Target, an SH3 domain-containing protein from Streptomyces: MGLAAAALLGGASVPAVAAPAASGASVLATCPDNNWYIADGRTGSSTTNGVNIRSGPSTGCTALGQAQASHNLRYDCYKYDSGYTWTHVLDRTTGISGWIRDDLLTDGGAYYLC

Starting design, an antibody Fv: VH: EVQLVESGGGLVQPGGSLKLSCAASGFTFSDYDMNWVRQAPGKGLEWVARILDSDFNYDTYYADSVKDRFTISRDDSKNTAYLQMNNLKTEDTAVYYCARLGVRKDQPEDYWGQGTLVTVSS VL: QTVVTQEPSLTVSPGGTVTLTCGSSTGAIGIGYGANWVQQKPGQAPRGLIGSTNKLLSGTPARFSGSLLGGKAALTLSGVQPEDEAEYYCLLWYKNVIVFGGGTKLTVL

Co-folded model of the target and the binder:
């Protein structure tokens, strides 16, 4: 047993034993999340009316306003959270900016990570 | 099947210039961002440059180590990306790979060429 | 100045389980940031394995999985095979640039 589990399992004997099967690490979204930049610049729209524009990339973050399907949304960049992707947008129709979950955008949101 | 074939590598003296080409096939080239990644002998991978597709105005990005010396470009009519390397230094000696890197949400797959060797030596 | 750090080398027995990690020198890999993983065998071009932290790319065996673990990206191999002996690189997207880690040489003994 010369190379204790640590050497064979990535240093510490415990970390290499964890066999993660899926994502979903326990890191919580920051509300508000102001860590974004204009990486994309394309525009799009929400799938329906009344789509919340949130202060961070999580349903737990405060809604700052809503996008309607007719609004023009500039896409900035996206973040991955809890199995979903979220795009930071500027609603150019209302001036409100924030985060929309990508499945609520007709084209799936920004292409580039923040 | 996606293929990327690099060419233009060779031996060059410090201070010299070289232009690499990456011939692409098996996909609609104009829809994809393209990258150059290099690997010095016995060392790890180093990203060098990226050029976006026409929807993003062919914007370019560079590693600090090559900024102002290297220029990435593309000719969508020829399905080819290029890397112009000027003022070469011995530390630029590497295998240079052309790659589609899966860093765009809409383009998750990686594809890599086989690489072309650039040797900068006096 | 951002450095992406990986274990320089790890050893695992055939059939064993090993986890490779990938971290940024400037802080934790935060929520919403993904990592990609590539494999390189001696004398070969790199090959993509994992995108967006946990998405297996085409042709990646199911024994590979990706995750976030304590502010780092992690690549786990369960039931390691001799052909998994290779160098493994992660890469991060950071402020318009791509940064590769230094690579982990995985030895299967």
């Amino acid at each position: 047993m010369g190379l204790a589990a640590a050497a064979l399992l990535g240093g510490a004997s415990v970390p290499a034993v964890a066999a993660p099967a899926a994502s979903g690490a326990s890191v919580l979204a920051t509300c508000p999340d102001n860590n974004w930049y204009i990486a994309d610049g394309r525009t799009g729209s929400s799938t329906t009316n009344g789509v919340n524009i949130r202060s961070g990339p999580s349903t737990g973050c405060t809604a700052l306003g809503q996008a309607q399907a007719s609004h023009n949304l500039r896409y900035d960049c996206y973040k991955y959270d809890s199995g979903y992707t979220w795009t930071h947008v500027l609603d150019r129709t209302t001036g409100i900016s924030g985060w929309i979950r990508d499945d609520l955008l007709t084209d799936g949101g920004a292409y580039y990570l923040c | 099947e996606v293929q990327l074939v690099e060419s233009g590598g060779g031996l060059v003296q410090p201070g010299g210039s070289l232009k690499l080409s990456c011939a692409a096939s098996g996909f609609t080239f104009s829809d994809y961002d393209m990258n150059w990644v290099r690997q010095a002998p016995g060392k790890g991978l180093e990203w060098v440059a990226r050029i976006l597709d026409s929807d993003f105005n062919y914007d370019t990005y560079y590693a600090d180590s090559v900024k102002d010396r290297f220029t990435i470009s593309r000719d969508d009519s020829k399905n080819t990306a290029y890397l112009q390397m000027n003022n070469l230094k011995t530390e630029d000696t590497a295998v240079y790979y052309c790659a589609r890197l899966g860093v765009r949400k809409d383009q998750p797959e990686d594809y890599w060429g086989q690489g072309t060797l650039v040797t900068v030596s006096s | 100045q951002t450095v992406v750090t990986q274990e320089p080398s790890l050893t695992v027995s055939p059939g064993g389980t090993v986890t490779l990690t990938c971290g940024s020198s400037t802080g934790a890999i935060g929520i919403g940031y993904g990592a990609n993983w590539v494999q390189q065998k001696p004398g070969q071009a790199p090959r993509g394995l994992i995108g967006s932290t946990n998405k297996l790319l085409s042709g990646t065996p199911a024994r590979f999985s990706g995750s976030l673990l304590g502010g780092k990206a992690a690549l786990t191999l369960s039931g390691v095979q001799p052909e998994d002996e290779a160098e493994y690189y992660c890469l991060l997207w950071y402020k318009n640039v791509i940064v590769f880690g230094g690579g982990t040489k995985l030895t299967v003994l």

The site centres on the target's C-terminal loop, G108 to C114, flanked by N35, Y37, the strand residues Y78 and Y80, and the helical D102. In the starting design, the heavy chain gathers around target Y111 and Y112 and reaches D102, while the light chain covers L113, C114 and their neighbours.

Binder residues are labelled heavy or light, and numbering is sequential along each chain. Every structure and outcome described here is a computational prediction, not a measurement. Each variant is built on and compared with the incumbent, the best design so far.

## Variant 1

Heavy D33W, light Y33K and light W93Y together are inferior by the score. In the incumbent, these three side chains hydrogen-bond to target Y112, N35 and Y37, respectively. The variant has no reliable pose, and the loss cannot be assigned to any one substitution.

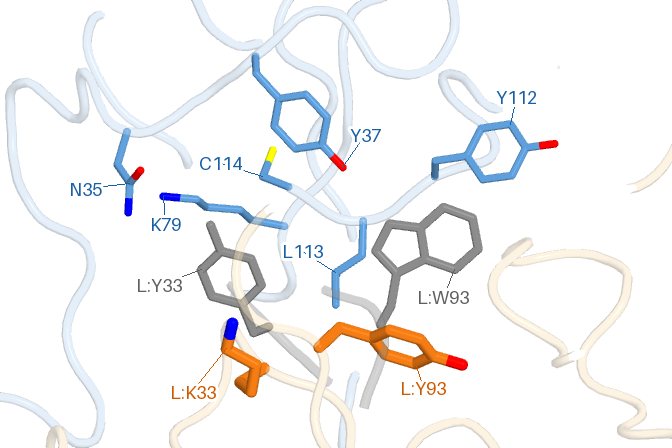
Light Y33K and W93Y near target N35, Y37, Y112 and C114, with old side chains in gray, new ones in orange and target residues in blue. Throughout, dashed lines are the polar contacts of just the one model drawn; the description keeps to bonds found in a majority of the models.

## Variant 2

Combining heavy D33M with light G32W and Y33K is predicted to impair binding severely. The original residues hydrogen-bond to target Y112, the Y80 backbone and N35, respectively. Methionine cannot reproduce a carboxylate's hydrogen bonding, and tryptophan may crowd the space around the former glycine, but the complex is too uncertain to confirm either idea.

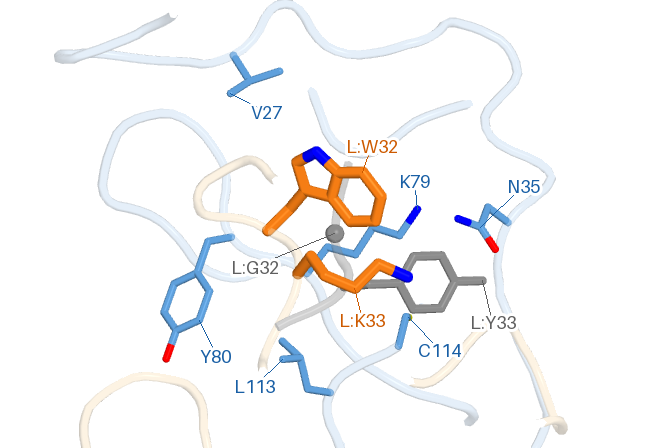
Light Y33K and G32W beside target N35, K79, Y80 and C114.

## Variant 3

Light I31Y, in CDR-L1, leaves the score essentially unchanged. Isoleucine touches only target V27. In a shifted pose, tyrosine also reaches target L28, A29 and P57, and hydrogen-bonds to target D33 and the backbone of target T30. The wider footprint brings no predicted benefit, so the isoleucine stays.

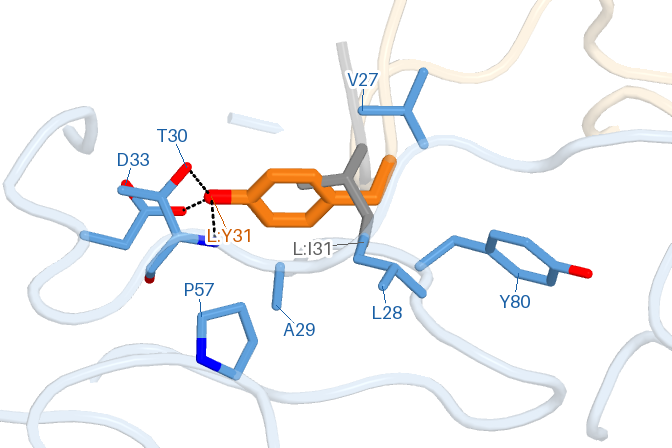
Light I31Y among target V27, L28, A29, T30, D33 and P57.

## Variant 4

Heavy K105H is far inferior by the score. This CDR-H3 lysine lies against target Y78, T85 and Y111, forms a salt bridge with D102, and hydrogen-bonds to the backbones of G108 and A110. Histidine is shorter and mostly neutral, so it probably cannot serve the same partners. No dependable pose emerges.

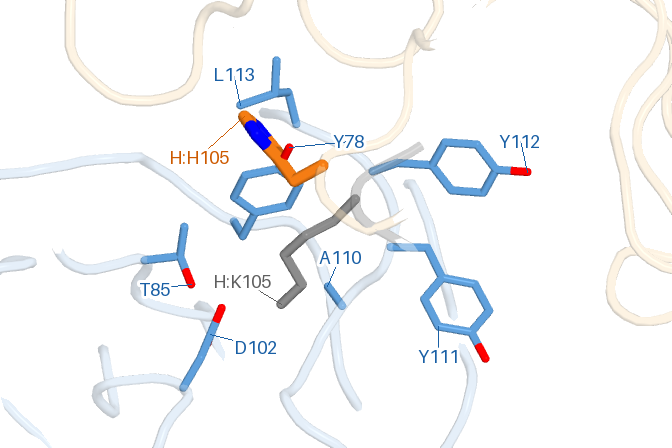
Heavy K105H, laid onto the incumbent's pose, with target Y78, T85, D102 and Y111.

## Variant 5

Light G34M is predicted to impair binding. The glycine only grazes target L113, and the variant cannot be placed with confidence, so contacts do not explain the result. CDR-L1 may lack room for a long side chain here.

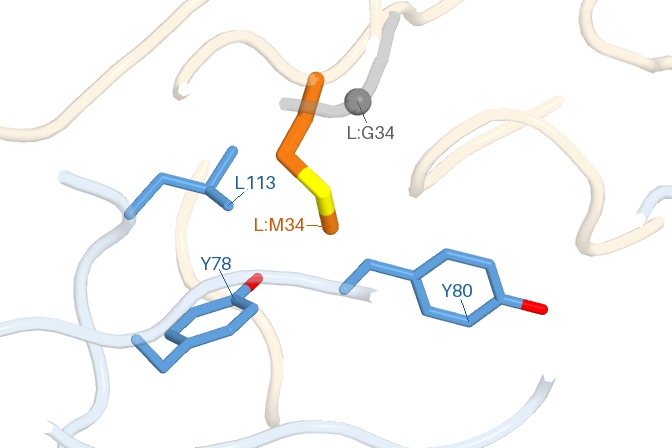
Light G34M, overlaid on the incumbent's pose, near target Y78, Y80 and L113.

## Variant 6

Heavy D55L with light G30T and N96Q is superior by the score, and all three are carried forward. Heavy L55 rests against target R42, where the aspartate had no persistent contact. Light Q96 keeps the asparagine's contact with target Y37, and light position 30 makes no lasting contact in either form. The pose shifts, bringing light S52 against target Y80. The added packing may account for the gain, but no substitution is tested alone.

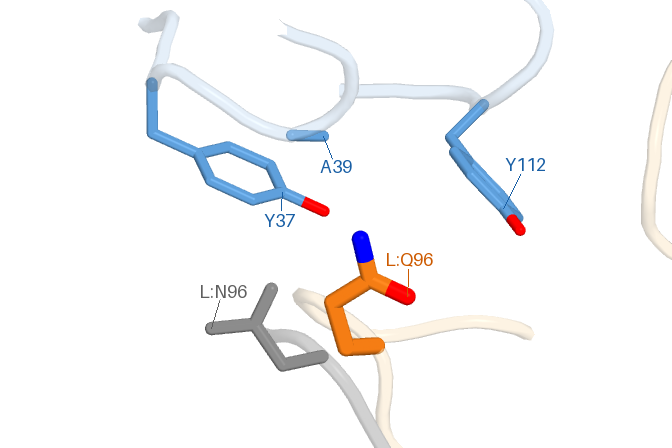
Light N96Q beside target Y37, A39 and Y112.

## Variant 7

Heavy D33Y is predicted to impair binding sharply. The CDR-H1 aspartate hydrogen-bonds to target Y112, and with tyrosine there the binding mode is unresolved. A short hydrogen-bond acceptor seems to suit this position, consistent with the losses in the combinations carrying tryptophan or methionine.

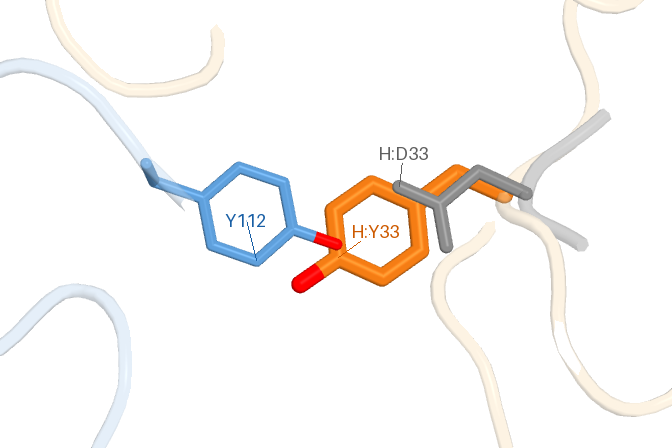
Heavy D33Y, laid onto the incumbent's pose, next to target Y112.

## Variant 8

The variant carrying heavy F56L, light W93L and light Q96Y is far inferior by the score. Heavy F56 spans target D40, R42, Y111 and Y112, while light W93 covers Y112 and L113, and light Q96 meets Y37. Removing two aromatic rings around target Y112 is a plausible cause, though the effects are not separated and no trustworthy pose is obtained.

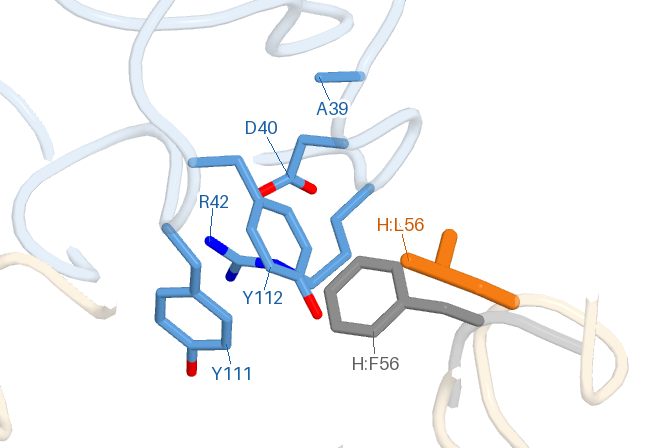
Heavy F56L, superimposed on the incumbent's pose, with target D40, R42, Y111 and Y112.

## Variant 9

Heavy L55I, light G32F and light W93F are jointly neutral by the score and are not kept. Heavy I55 still touches target R42. Light F32 loses the glycine's faint contacts, and light F93 retains target Y112 but gives up packing and a backbone hydrogen bond at L113. The pose moves, and light S52 leaves target Y80. Unless the substitutions offset one another, the tryptophan's contacts with target L113 matter little.

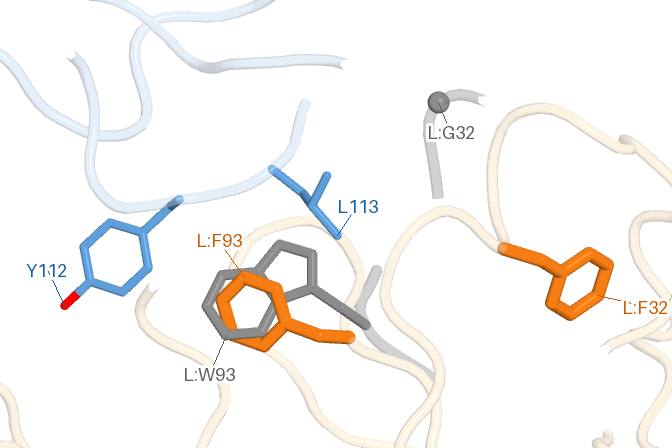
Light G32F and W93F with target Y112 and L113, the old binder laid onto the new pose.

## Variant 10

Heavy L52I is predicted to impair binding greatly. The CDR-H2 leucine sits against target Y112, whereas the variant has no well-defined pose. The two side chains are equal in size and similarly hydrophobic, so shape is the likely issue: isoleucine branches closer to the backbone and may fit poorly beside the ring.

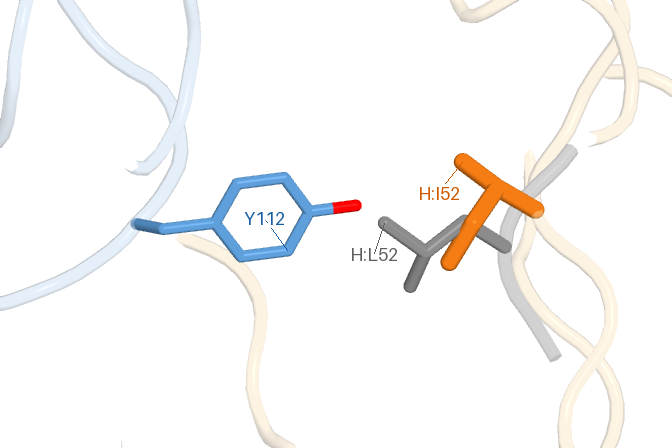
Heavy L52I beside target Y112.

## Variant 11

Light W93E is far superior by the score and becomes the incumbent. The CDR-L3 tryptophan lies against target Y112 and L113 and hydrogen-bonds to the L113 backbone, while glutamate only brushes both residues. As the pose adjusts, heavy R50 meets target Y112, and light Y33 gains packing with L113 and a hydrogen bond to the C114 backbone. Light Q96 loses target Y37.

The benefit therefore appears indirect, with removal of the bulky ring perhaps letting neighbours settle closer. Tyrosine, leucine and phenylalanine appear here only in combinations, so the roles of size and charge remain unresolved.

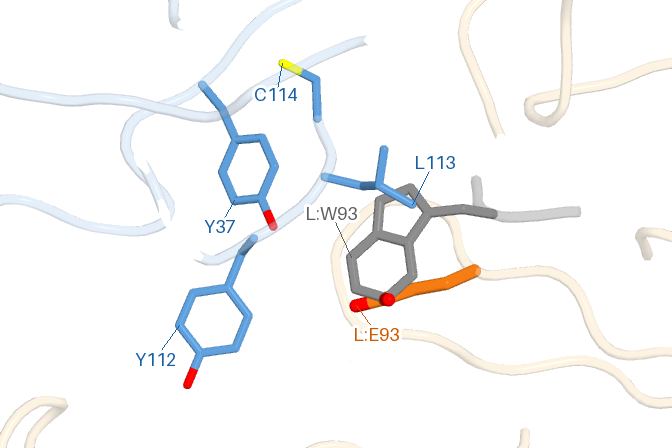
Light W93E among target Y37, Y112, L113 and C114.

## Variant 12

Together, heavy K105W, heavy D106I and light Y33W are predicted to impair binding severely. The Fv adopts a different pose, in which heavy W105 touches only target T85, without the lysine's salt bridge or hydrogen bonds. Heavy I106 loses target Y111, and light W33 keeps L113 but not K79 or C114. Both chains thus give up much of their hold on the C-terminal loop.

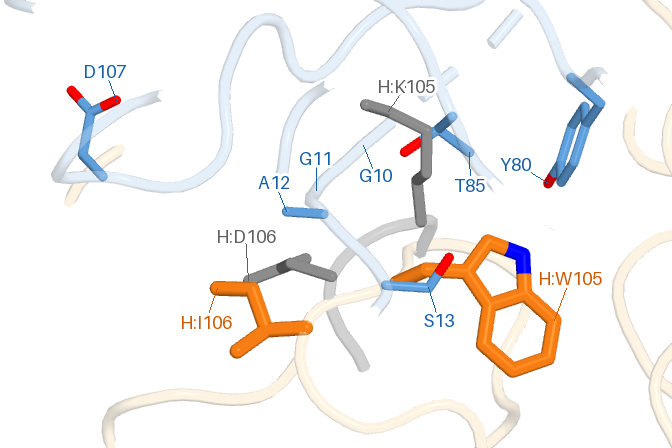
Heavy K105W and D106I with target G10 to S13, Y80, T85 and D107, the old binder laid onto the new pose.

## Variant 13

Heavy K105W alone is far inferior by the score. Tryptophan has no positive charge for target D102 and is unlikely to bridge the G108 and A110 backbones, and the variant finds no convincing pose. As with histidine, a ring seems unable to replace a flexible chain with a charged tip.

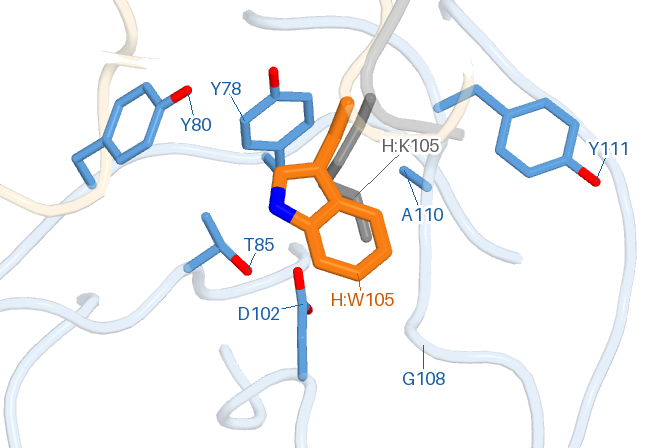
Heavy K105W, overlaid on the incumbent's pose, with target Y78, D102, G108, A110 and Y111.

## Variant 14

With light Y33M, binding is predicted to be greatly impaired. Tyrosine contacts target K79, L113 and C114 and hydrogen-bonds to the C114 backbone, whereas methionine scarcely reaches L113. The pose shifts, and the backbone hydrogen bond between light K95 and target C114 also disappears. The ring and its hydroxyl probably help position the end of the target chain.

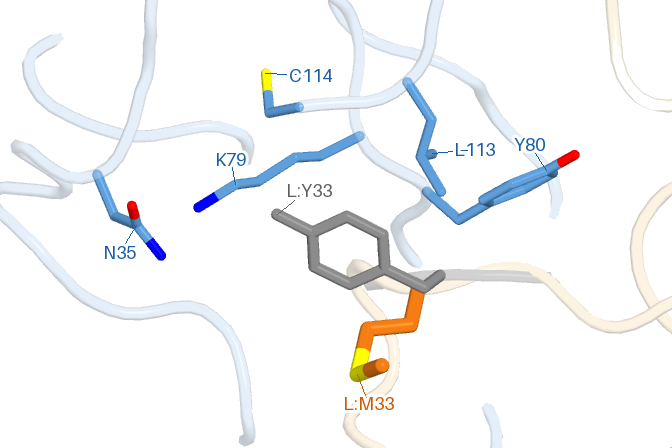
Light Y33M near target K79, L113 and C114.

## Variant 15

Light K95R is predicted to improve binding and is retained. Arginine preserves the lysine's contact with target Y37 and its backbone hydrogen bond with C114, adding a hydrogen bond to N35 and packing against C114. Light I31 also regains target V27 as the pose shifts. Since the charge is unchanged, the gain plausibly comes from the broad guanidinium group and its additional hydrogen-bond donors.

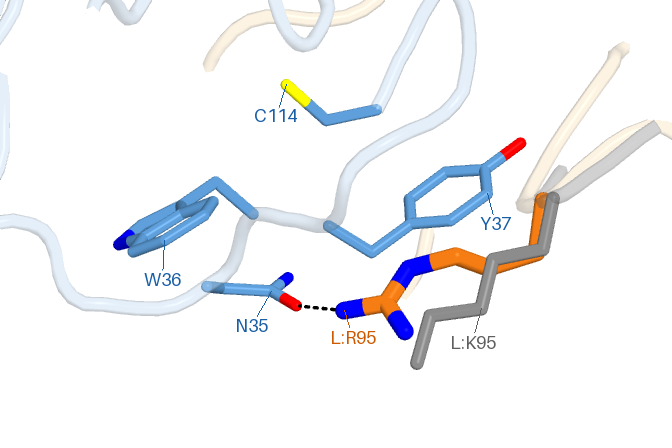
Light K95R beside target N35, W36, Y37 and C114.

## Variant 16

Light Q96L makes no appreciable difference to the score, and the incumbent stands. Glutamine touches target Y112, while leucine touches both Y112 and Y37. In the shifted pose, heavy L55 regains target R42, but light R95 loses its packing against C114. These changes may roughly cancel.

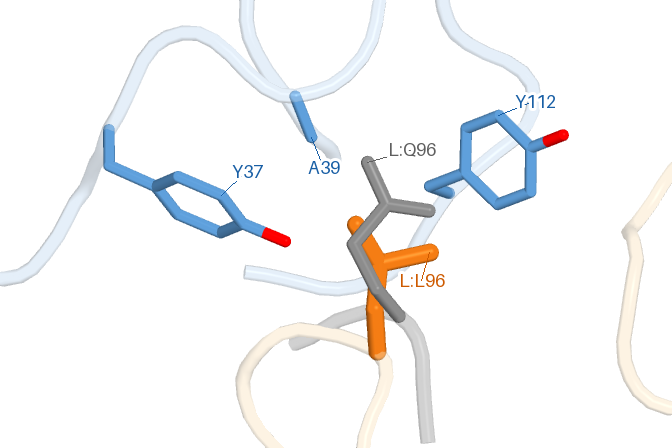
Light Q96L near target Y37, A39 and Y112.

## Variant 17

Heavy R104A is inferior by the score. Arginine lies along target Y111 and Y112 and hydrogen-bonds to Y112, whereas alanine only skims Y111. The pose moves, and heavy K105 and D106 also lose their packing against target Y111, suggesting that the arginine helps seat CDR-H3 as a whole.

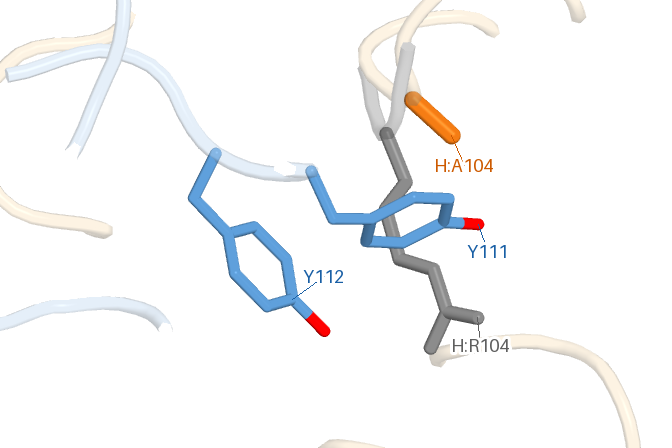
Heavy R104A with target Y111 and Y112.

## The best design and the target's preferences

Variant 15 is the best overall, far superior to the starting design by the score and with a confidently predicted interface. It carries heavy D55L and light G30T, W93E, K95R and N96Q.

Final sequences: VH: EVQLVESGGGLVQPGGSLKLSCAASGFTFSDYDMNWVRQAPGKGLEWVARILDSLFNYDTYYADSVKDRFTISRDDSKNTAYLQMNNLKTEDTAVYYCARLGVRKDQPEDYWGQGTLVTVSS VL: QTVVTQEPSLTVSPGGTVTLTCGSSTGAITIGYGANWVQQKPGQAPRGLIGSTNKLLSGTPARFSGSLLGGKAALTLSGVQPEDEAEYYCLLEYRQVIVFGGGTKLTVL

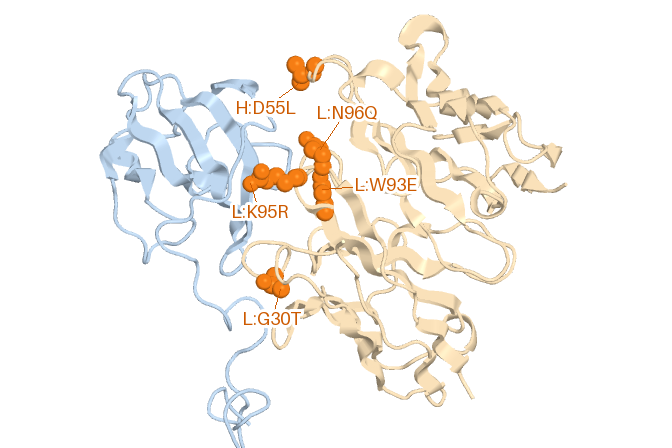
The final complex, with the target in pale blue, the binder in pale orange and side chains that differ from the start as orange spheres.

The predictions favor a binder that encloses the target's C-terminal loop with both chains. Heavy position 105 calls for lysine, whose length and charge link target D102 to the loop backbone. Around target Y111 and Y112, the favored residues are a short acidic side chain at heavy 33, leucine at heavy 52 and arginine at heavy 104. An aromatic ring at heavy 56 probably helps too, although that evidence comes from a combination.

Around target L113 and C114, the predictions favor tyrosine at light 33, arginine at light 95, and glutamate over tryptophan at light 93. Light 31 and 96 are more permissive, accepting tyrosine and leucine, respectively, without benefit. The changes to avoid are rings at heavy 33 or 105, isoleucine at heavy 52, truncation of heavy 104, and methionine at light 33 or 34. On this target, how a substitution lets its neighbours sit appears to matter more than how much new surface it touches.